Interviewer: The starting design is a 64-residue minibinder against a G domain-containing protein from Orbiliaceae.

Target: MQQIRILGAPGTGKKTLIGNLMMSCGIGLSTMEKLQRNGIQKYDQISEFFSKENIPLSFETSSGAWEITETNDSDVLFYVLDASTNPEANTMDFKIAGDATTGILERCSRVILVVNKMDKVDWSAEQFQLIVSQATGEIQGTGIAIKKLATVAVSALHGNNIIQKSGDPMWRTLVQTLDLGSIL

Starting design: MRARRAHIEEIYDERDGRDYRIFFRLDEDGRPEFPLYAIVKDDDGEFSIMRFHSEDEFRRRFAR

Folding the sequences together gives this model.
């Protein structure tokens, strides 16, 4: 089972992304029954509910089984960015809690930049590229070598381009991007 | 524990214009076991989960 660490500034939609991933490809019938019985109706409630019920944040794709964890030694880093913000107003933070000298990039060399809230910018390829260019520059500025860097555009709120394409054929989905990197 | 796979079907409901995902297992005759569950996305990061106890209850909702 491969592990995913998810980072991003507050308000970028990390919990909603987790909830959409679980509801789309991580839910079994017994978990569905628990969600229904407990009146869980929001994607951003899924991670806390799973923690309380001791249900792992795990899902399967064509490349195998995955788990979203809070560990700093993960196979893939999802760094969530907000397409609707001004790129130069935000900076990325790769620091590990409790270790001022070591960041996540030194421990996890496969990074997926998840540019969220694309619906708020009408899926603008120009805005996507501005966000990606800023983020890529920040990663290069760390001086840490990244084995694999990929980017993906999503709307976690609407579940677009996570598994189901947004309608523009040039946009790979998050799951397609995750699976492709496992092969390569 | 049984490792029977959950089946997922999609149903478009013309009355409300929404796509429903139906989660179920199959019995020995290849028919859906009950209870089964339907999920639909609501607005703004919300969803609804519906439980159906019988085929008659399911057909009343989706009126095939």
């Amino acid at each position: 089972m491969q592990q995913i660490r998810i980072l991003g500034a507050p308000g970028t939609g990390k919990k909603t992304l987790i909830g959409n991933l679980m509801m789309s490809c991580g839910i079994g019938l017994s978990t569905m029954e628990k969600l229904q019985r407990n009146g869980i109706q929001k994607y951003d409630q899924i991670s806390e509910f799973f923690s309380k019920e001791n249900i792992p944040l795990s899902f399967e794709t064509s490349s195998g089984a995955w788990e979203i964890t809070e560990t700093n030694d993960s196979d893939v880093l999802f760094y969530v960015l907000d397409a609707s913000t001004n790129p130069e107003a935000n900076t990325m933070d790769f620091k590990i809690a409790g270790d001022a000298t070591t960041g996540i990039l030194e421990r996890c060399s496969r990074v997926i930049l998840v540019v969220n809230k694309m619906d708020k910018v009408d899926w603008s390829a120009e805005q996507f590229q501005l966000i990606v260019s800023q983020a890529t520059g920040e990663i290069q500025g760390t001086g840490i070598a990244i084995k694999k860097l990929a980017t993906v555009a999503v709307s976690a709120l609407h579940g677009n381009n996570i598994i189901q394409k947004s309608g523009d054929p040039m946009w790979r989905t998050l799951v397609q991007t995750l699976d492709l990197g496992s092969i390569l | 524990m049984r490792a029977r796979r959950a089946h997922i079907e999609e149903i478009y409901d013309e009355r409300d214009g929404r796509d429903y995902r139906i989660f179920f297992r199959l019995d020995e005759d290849g028919r859906p076991e009950f209870p089964l569950y339907a999920i639909v996305k609501d607005d703004d990061g919300e969803f609804s989960i519906m439980r159906f106890h019988s085929e008659d209850e399911f057909r009343r909702r989706f009126a095939r």

How does it sit?

Designer: Its sheet lies against target helices and loops. On the fourth strand, binder Gly45 and Phe47 form backbone hydrogen bonds with target Tyr43 and Gln41. Hydrophobic side chains across the sheet cover target Met23, Leu29 and Met32. All structures and outcomes here are computed, and none is confirmed by experiment.

Interviewer: What do R21E and I49V do in the first round?

Designer: Binder Arg21 hydrogen-bonds to the backbone of target Met23 and Ser24, while Ile49 rests against target Met32, Leu35 and Gln36. The calculation disfavors the pair. Glu21 has no lasting contact and Val49 keeps only Gln36, so either loss could be responsible.

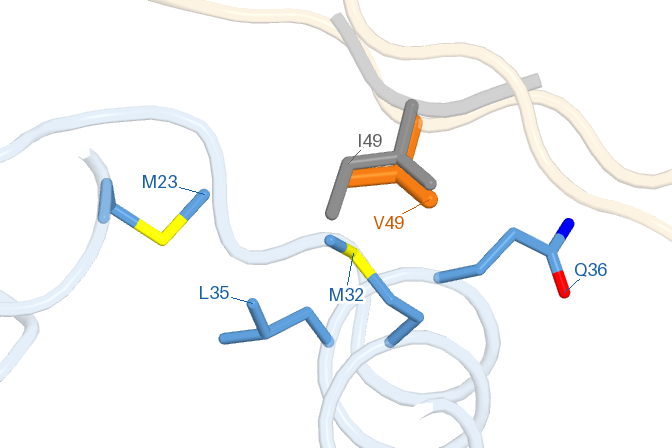
I49V is shown with target Met23, Met32, Leu35 and Gln36, with the old side chain gray, the new one orange and target residues blue. The close-ups each come from a single predicted structure, whose polar contacts are dashed; the text goes by what most predictions agree on, which may be fewer bonds.

Interviewer: What about S48T?

Designer: Binder Ser48, on the fourth strand, has no steady partner. The edit is favored and enters the incumbent, the best design so far. Thr48 only grazes target Gln41, and binder Lys41 loses its bond to target His158. The contacts don't explain the gain, though threonine's preference for strands might.

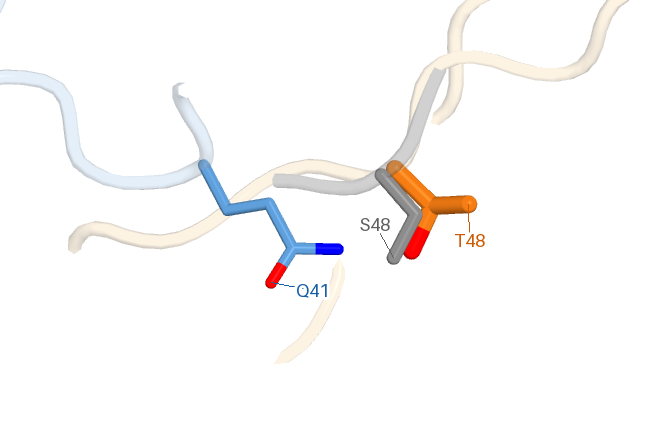
S48T is shown beside target Gln41.

Interviewer: And G45S?

Designer: In the incumbent, Gly45 pairs with the backbone of target Tyr43 and Leu157. Serine is strongly disfavored. It loses both bonds and merely brushes that surface, although binder Lys41 gains bonds nearby. A side chain probably obstructs the close backbone approach.

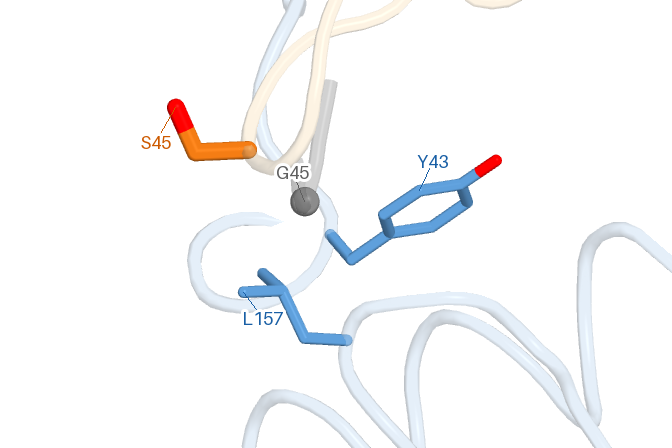
G45S is shown with target Tyr43 and Leu157.

Interviewer: How does R21H fare?

Designer: Binder Arg21 reaches from the second strand to the backbone of target Met23 and Ser24. Histidine is disfavored by the calculation. It makes no steady contact, and a new salt bridge from binder Arg51 to target Glu33 doesn't compensate. Like glutamate, it probably cannot reproduce arginine's long reach as a hydrogen-bond donor.

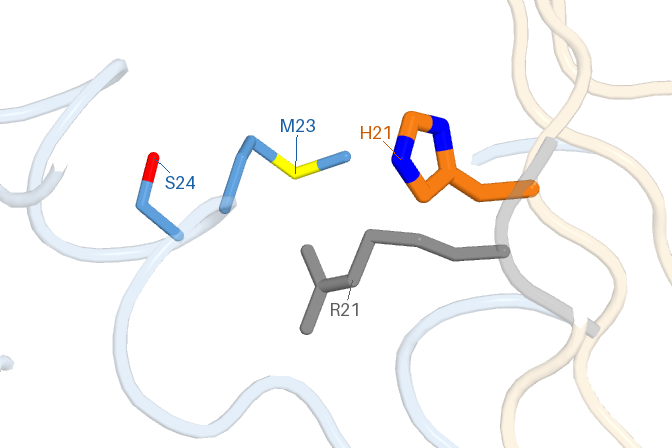
R21H is shown with target Met23 and Ser24.

Interviewer: What happens with Y37R and K41E?

Designer: On the binder's third strand, Tyr37 covers target Leu29, Met32, Glu33 and Gln36, while Lys41 skims the target around Tyr43 and His158. The pair is strongly disfavored. The binder can no longer be placed reliably, so its contacts are unknown. Losing the ring or reversing the charge could each contribute.

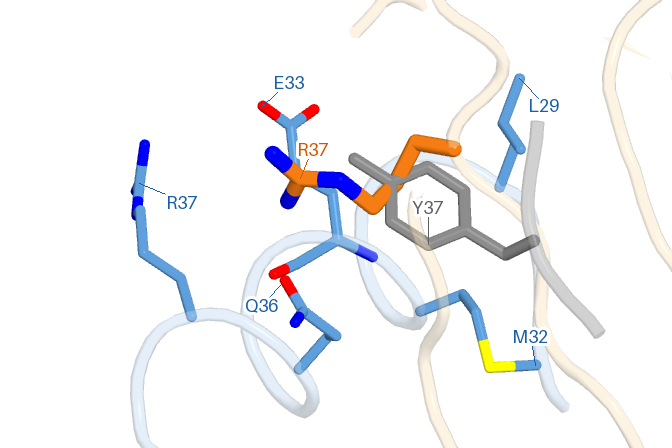
Y37R is overlaid on the earlier design's pose, with target Leu29, Met32, Glu33, Gln36 and Arg37.

Interviewer: And A3D, F23Y and Y37F together?

Designer: Ala3, in the binder's opening loop, has no stable contact. Phe23 meets target Ile27 and Met32, and Tyr37 lies along the target helix beginning at Leu29. The calculation favors the trio, which becomes the incumbent. Asp3 hydrogen-bonds to the backbone of target Leu29, Ser30 and Thr31 and to the latter two side chains, apparently capping that helix. Tyr23 adds a bond to target Met23's backbone, Phe37 keeps most of the old packing, and binder Ala6 pairs with target Ile27. This round alone cannot divide the credit.

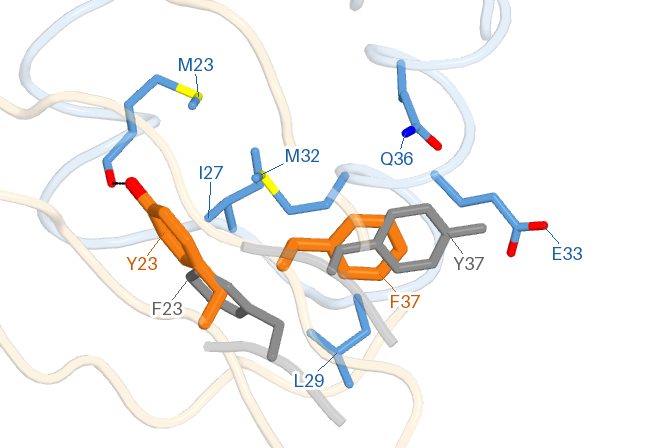
Y37F and F23Y are shown with target Met23, Ile27, Leu29, Met32, Glu33 and Gln36.

Interviewer: What does E46F do?

Designer: Binder Glu46 lies against target Lys42. Phenylalanine is disfavored. It touches target Gln41 as well, but binder Ala6 and Asp42 lose their bonds to target Ile27 and His158. The ring may shift the overall fit.

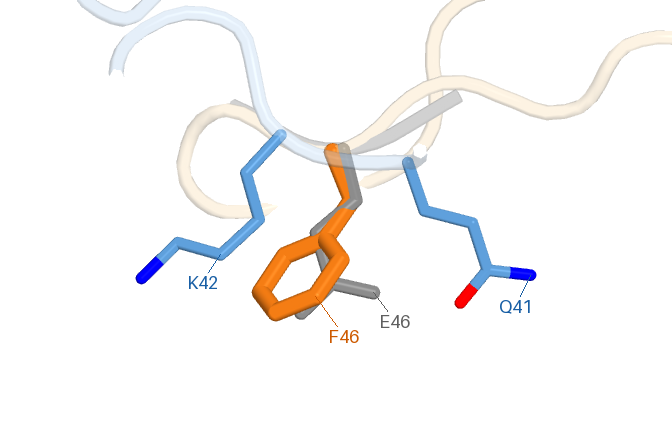
E46F is shown with target Gln41 and Lys42.

Interviewer: And F24I?

Designer: Binder Phe24 only grazes target Leu29. The calculation is essentially indifferent, so the incumbent stays. Ile24 is just as peripheral, which probably explains the result.

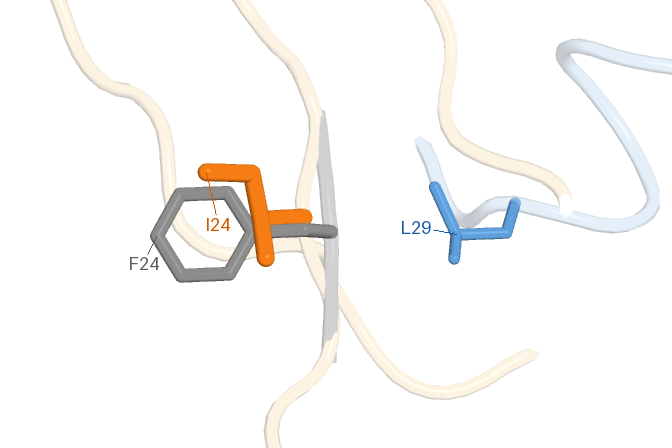
F24I is shown beside target Leu29.

Interviewer: How about F37I with E46M?

Designer: Binder Phe37 spans target Leu29, Met32 and Glu33, and Glu46 meets target Lys42. This combination is strongly disfavored. Ile37 retains only Met32, while Met46 adds target Gln41. Reduced coverage of the helix is a plausible cause, though neither edit is isolated.

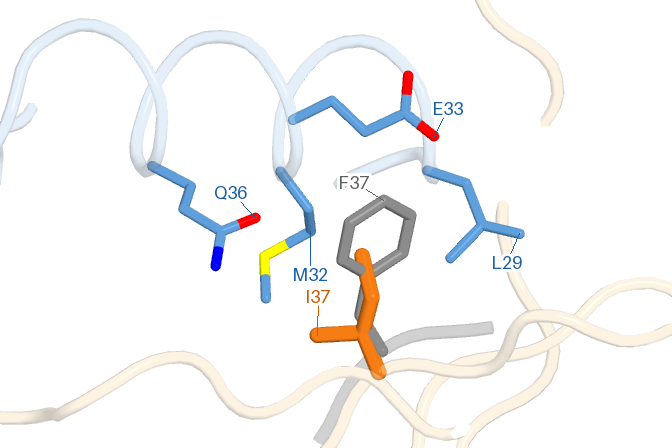
F37I is shown with target Leu29, Met32, Glu33 and Gln36.

Interviewer: What comes of D3A?

Designer: Binder Asp3 bonds to target Leu29, Ser30 and Thr31. The calculation strongly disfavors returning to alanine. Those bonds vanish, as does binder Asp42's contact with target His158. Since Tyr23 and Phe37 remain in the binder, this isolates Asp3 as a major contributor.

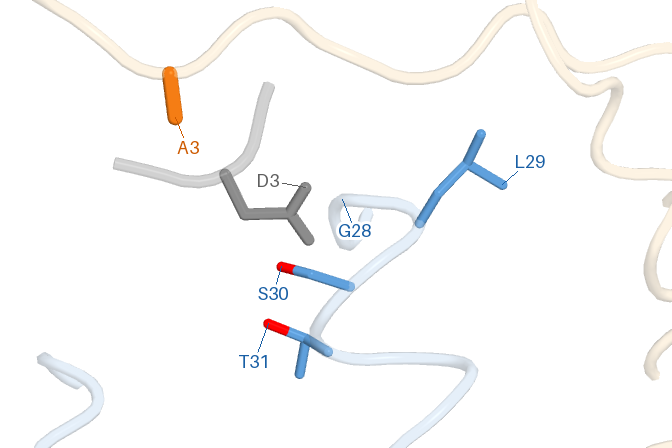
D3A is shown with target Gly28, Leu29, Ser30 and Thr31.

Interviewer: And D3I?

Designer: Besides making those bonds, binder Asp3 nestles against target Gly28 and Ser30. Isoleucine is strongly disfavored too. It finds no steady partner, and binder Ala6, Tyr23 and Asp42 lose hydrogen bonds. Hydrophobic bulk apparently cannot replace an acceptor at the helix's start.

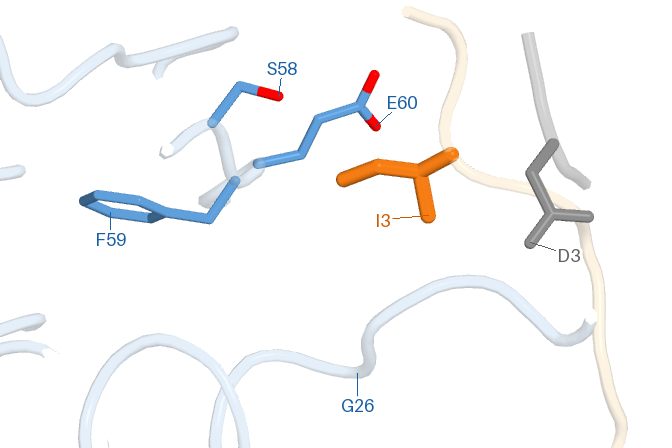
D3I is shown with the old binder overlaid on the new pose, near target Gly26, Ser58, Phe59 and Glu60.

Interviewer: What about P35M, F37L and G45F?

Designer: In the binder, Pro35 brushes target Leu29, Phe37 covers that same helix, and Gly45 pairs with target Tyr43. The set is disfavored. Met35 and Leu37 make no lasting contact, and Phe45 trades the backbone bond for packing against target Leu157 and His158. New contacts here and elsewhere seem not to repay the losses.

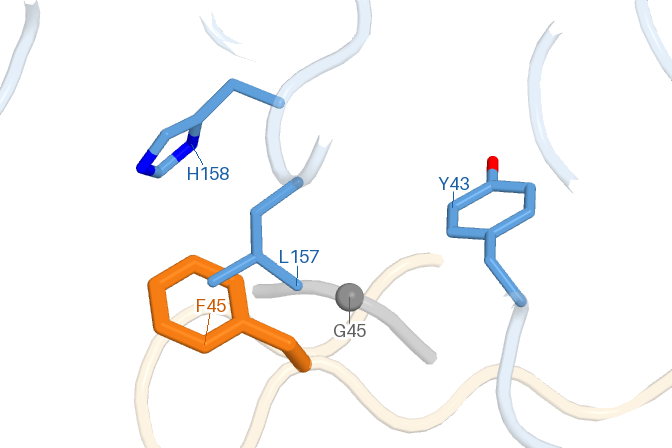
G45F is shown with target Tyr43, Leu157 and His158.

Interviewer: How do Y23L and F24Y fare?

Designer: Binder Tyr23 bonds to target Met23 and touches Ile27 and Met32 there, while Phe24 skims target Leu29. The calculation disfavors them. Leu23 reaches only Leu29, and Tyr24 stays marginal. That points to position 23, without proving it.

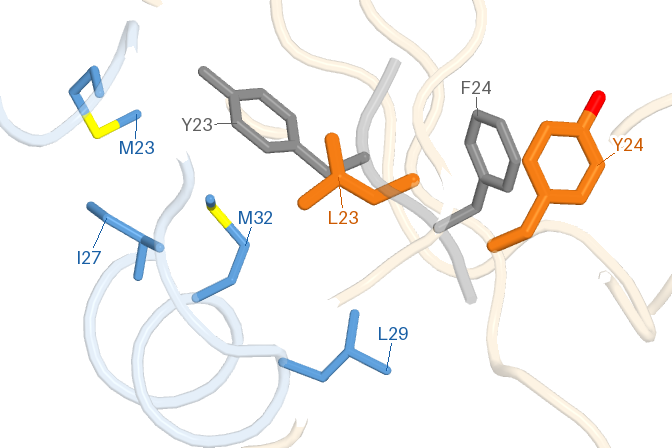
Y23L and F24Y are shown with target Met23, Ile27, Leu29 and Met32.

Interviewer: And R2H, R5A and R25A?

Designer: Among these binder loop residues, Arg2 has no steady partner, Arg5 forms a salt bridge with target Glu60, and Arg25 leans on target Leu29. The result is about level, and the incumbent stays. His2 remains free, Ala5 meets target Gly26, and Ala25 grazes Leu29. A new backbone bond from binder Arg4 to Leu29 may help offset the lost bridge.

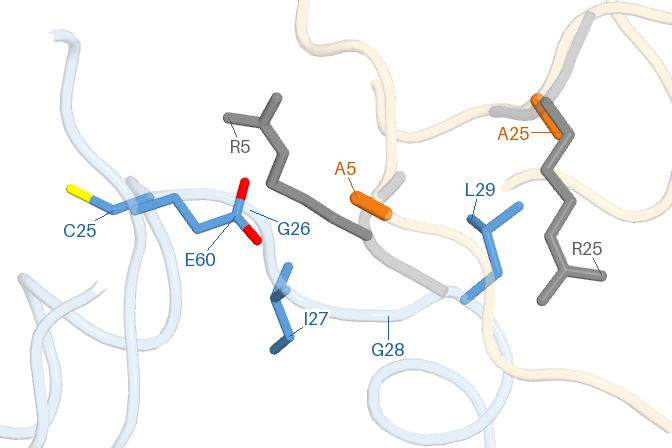
R5A and R25A are shown with target Cys25 through Leu29 and Glu60.

Interviewer: What do I39V and E46R do?

Designer: Binder Ile39 touches target Met23, and Glu46 touches target Lys42. The pair is neither favored nor disfavored, and isn't kept. Val39 adds target Met32, while Arg46 stays against Lys42 despite their like charges. Either charge matters little here or the effects cancel.

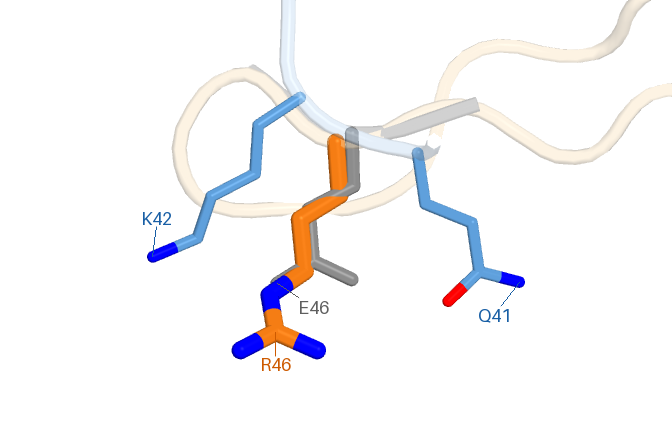
E46R is shown with target Gln41 and Lys42.

Interviewer: What about D3N with I39M?

Designer: Binder Asp3 holds the start of the target helix, and Ile39 sits against target Met23. Favored by the calculation, this pair becomes the incumbent. Asn3 keeps the bonds to target Ser30 and Thr31, though not Leu29, which now pairs with binder Arg4. Met39 still meets Met23, binder Arg21 regains its bond there, and binder Ile8 reaches target Ser24. Position 3 seems to need hydrogen bonding more than charge, but neither edit can claim the gain alone.

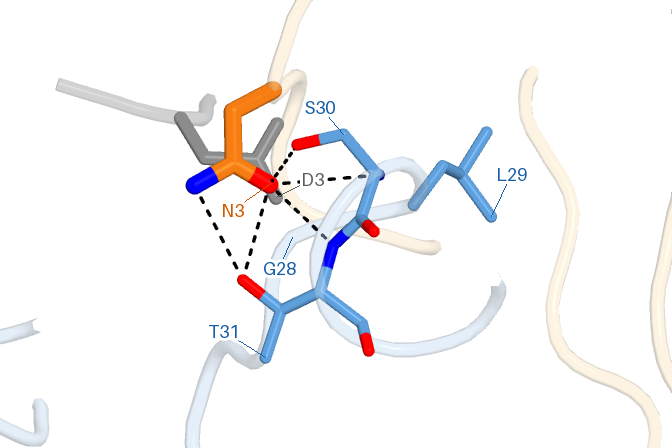
D3N is shown with target Gly28, Leu29, Ser30 and Thr31.

Interviewer: And M1R with Y23F?

Designer: Binder Met1 brushes target Ser30, and Tyr23 bonds to target Met23's backbone. The edits are disfavored. Arg1 has no stable contact, and Phe23 keeps target Ile27 and Met32 but loses the bond. Binder Asn3 also lets go of Ser30. The missing hydroxyl or a disturbed opening loop could explain it.

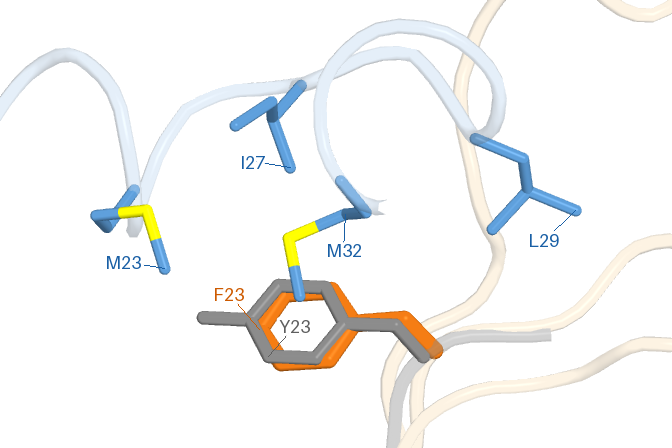
Y23F is shown with target Met23, Ile27, Leu29 and Met32.

Interviewer: How about R5I and E46H?

Designer: Binder Arg5 and Glu46 now form salt bridges with target Glu60 and Lys42, respectively. The calculation shows no real preference, so the incumbent stands. Ile5 touches target Gly26 and His46 stays against Lys42. Both bridges go, suggesting they contribute little.

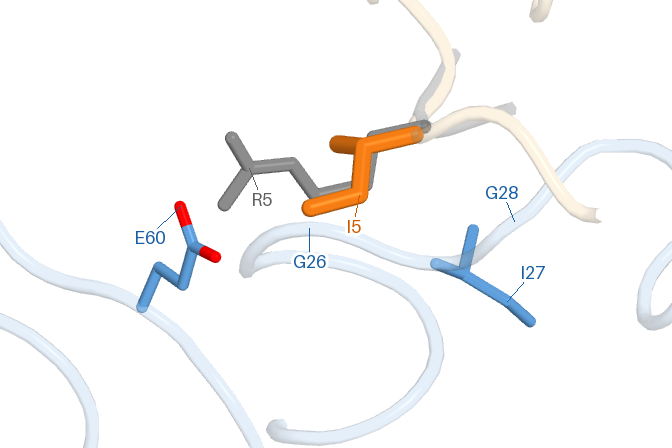
R5I is shown with target Gly26, Ile27, Gly28 and Glu60.

Interviewer: Which design is best overall?

Designer: The one carrying A3N, F23Y, Y37F, I39M and S48T. It is strongly favored over the start, and its interface is predicted with confidence.

Final design: MRNRRAHIEEIYDERDGRDYRIYFRLDEDGRPEFPLFAMVKDDDGEFTIMRFHSEDEFRRRFAR

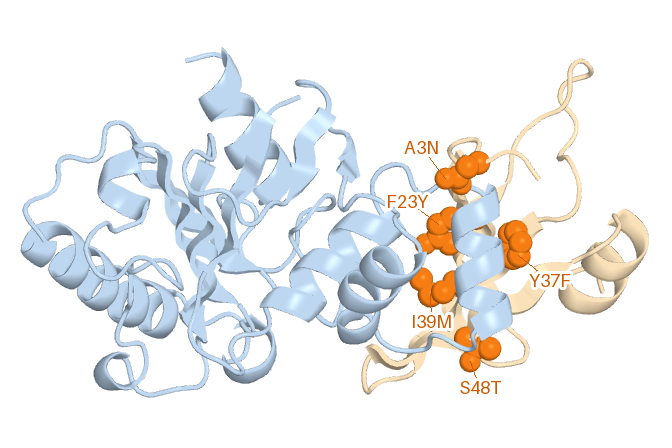
The whole final complex is shown with the target pale blue, the binder pale orange and side chains that differ from the start as orange spheres.

Interviewer: What does this target want from a binder?

Designer: The predictions favor a small hydrogen-bond acceptor, Asn or Asp, at binder position 3, facing target Ser30 and Thr31. They favor an aromatic ring at 37 over target Leu29 and Met32, and Arg21 and Tyr23 as donors to target Met23's backbone, though the evidence at binder positions 23 and 37 comes from combined edits. Position 39 accommodates several hydrophobic side chains.

On the binder's fourth strand, they favor glycine at 45 and threonine at 48, with the unedited Phe47 and the retained Ile49 supplying broad packing. The salt bridges from positions 5 and 46 look dispensable. The choices to avoid are nonpolar residues at 3, shorter replacements for Arg21, loss of the rings at 23 and 37, a side chain at 45, and phenylalanine at 46.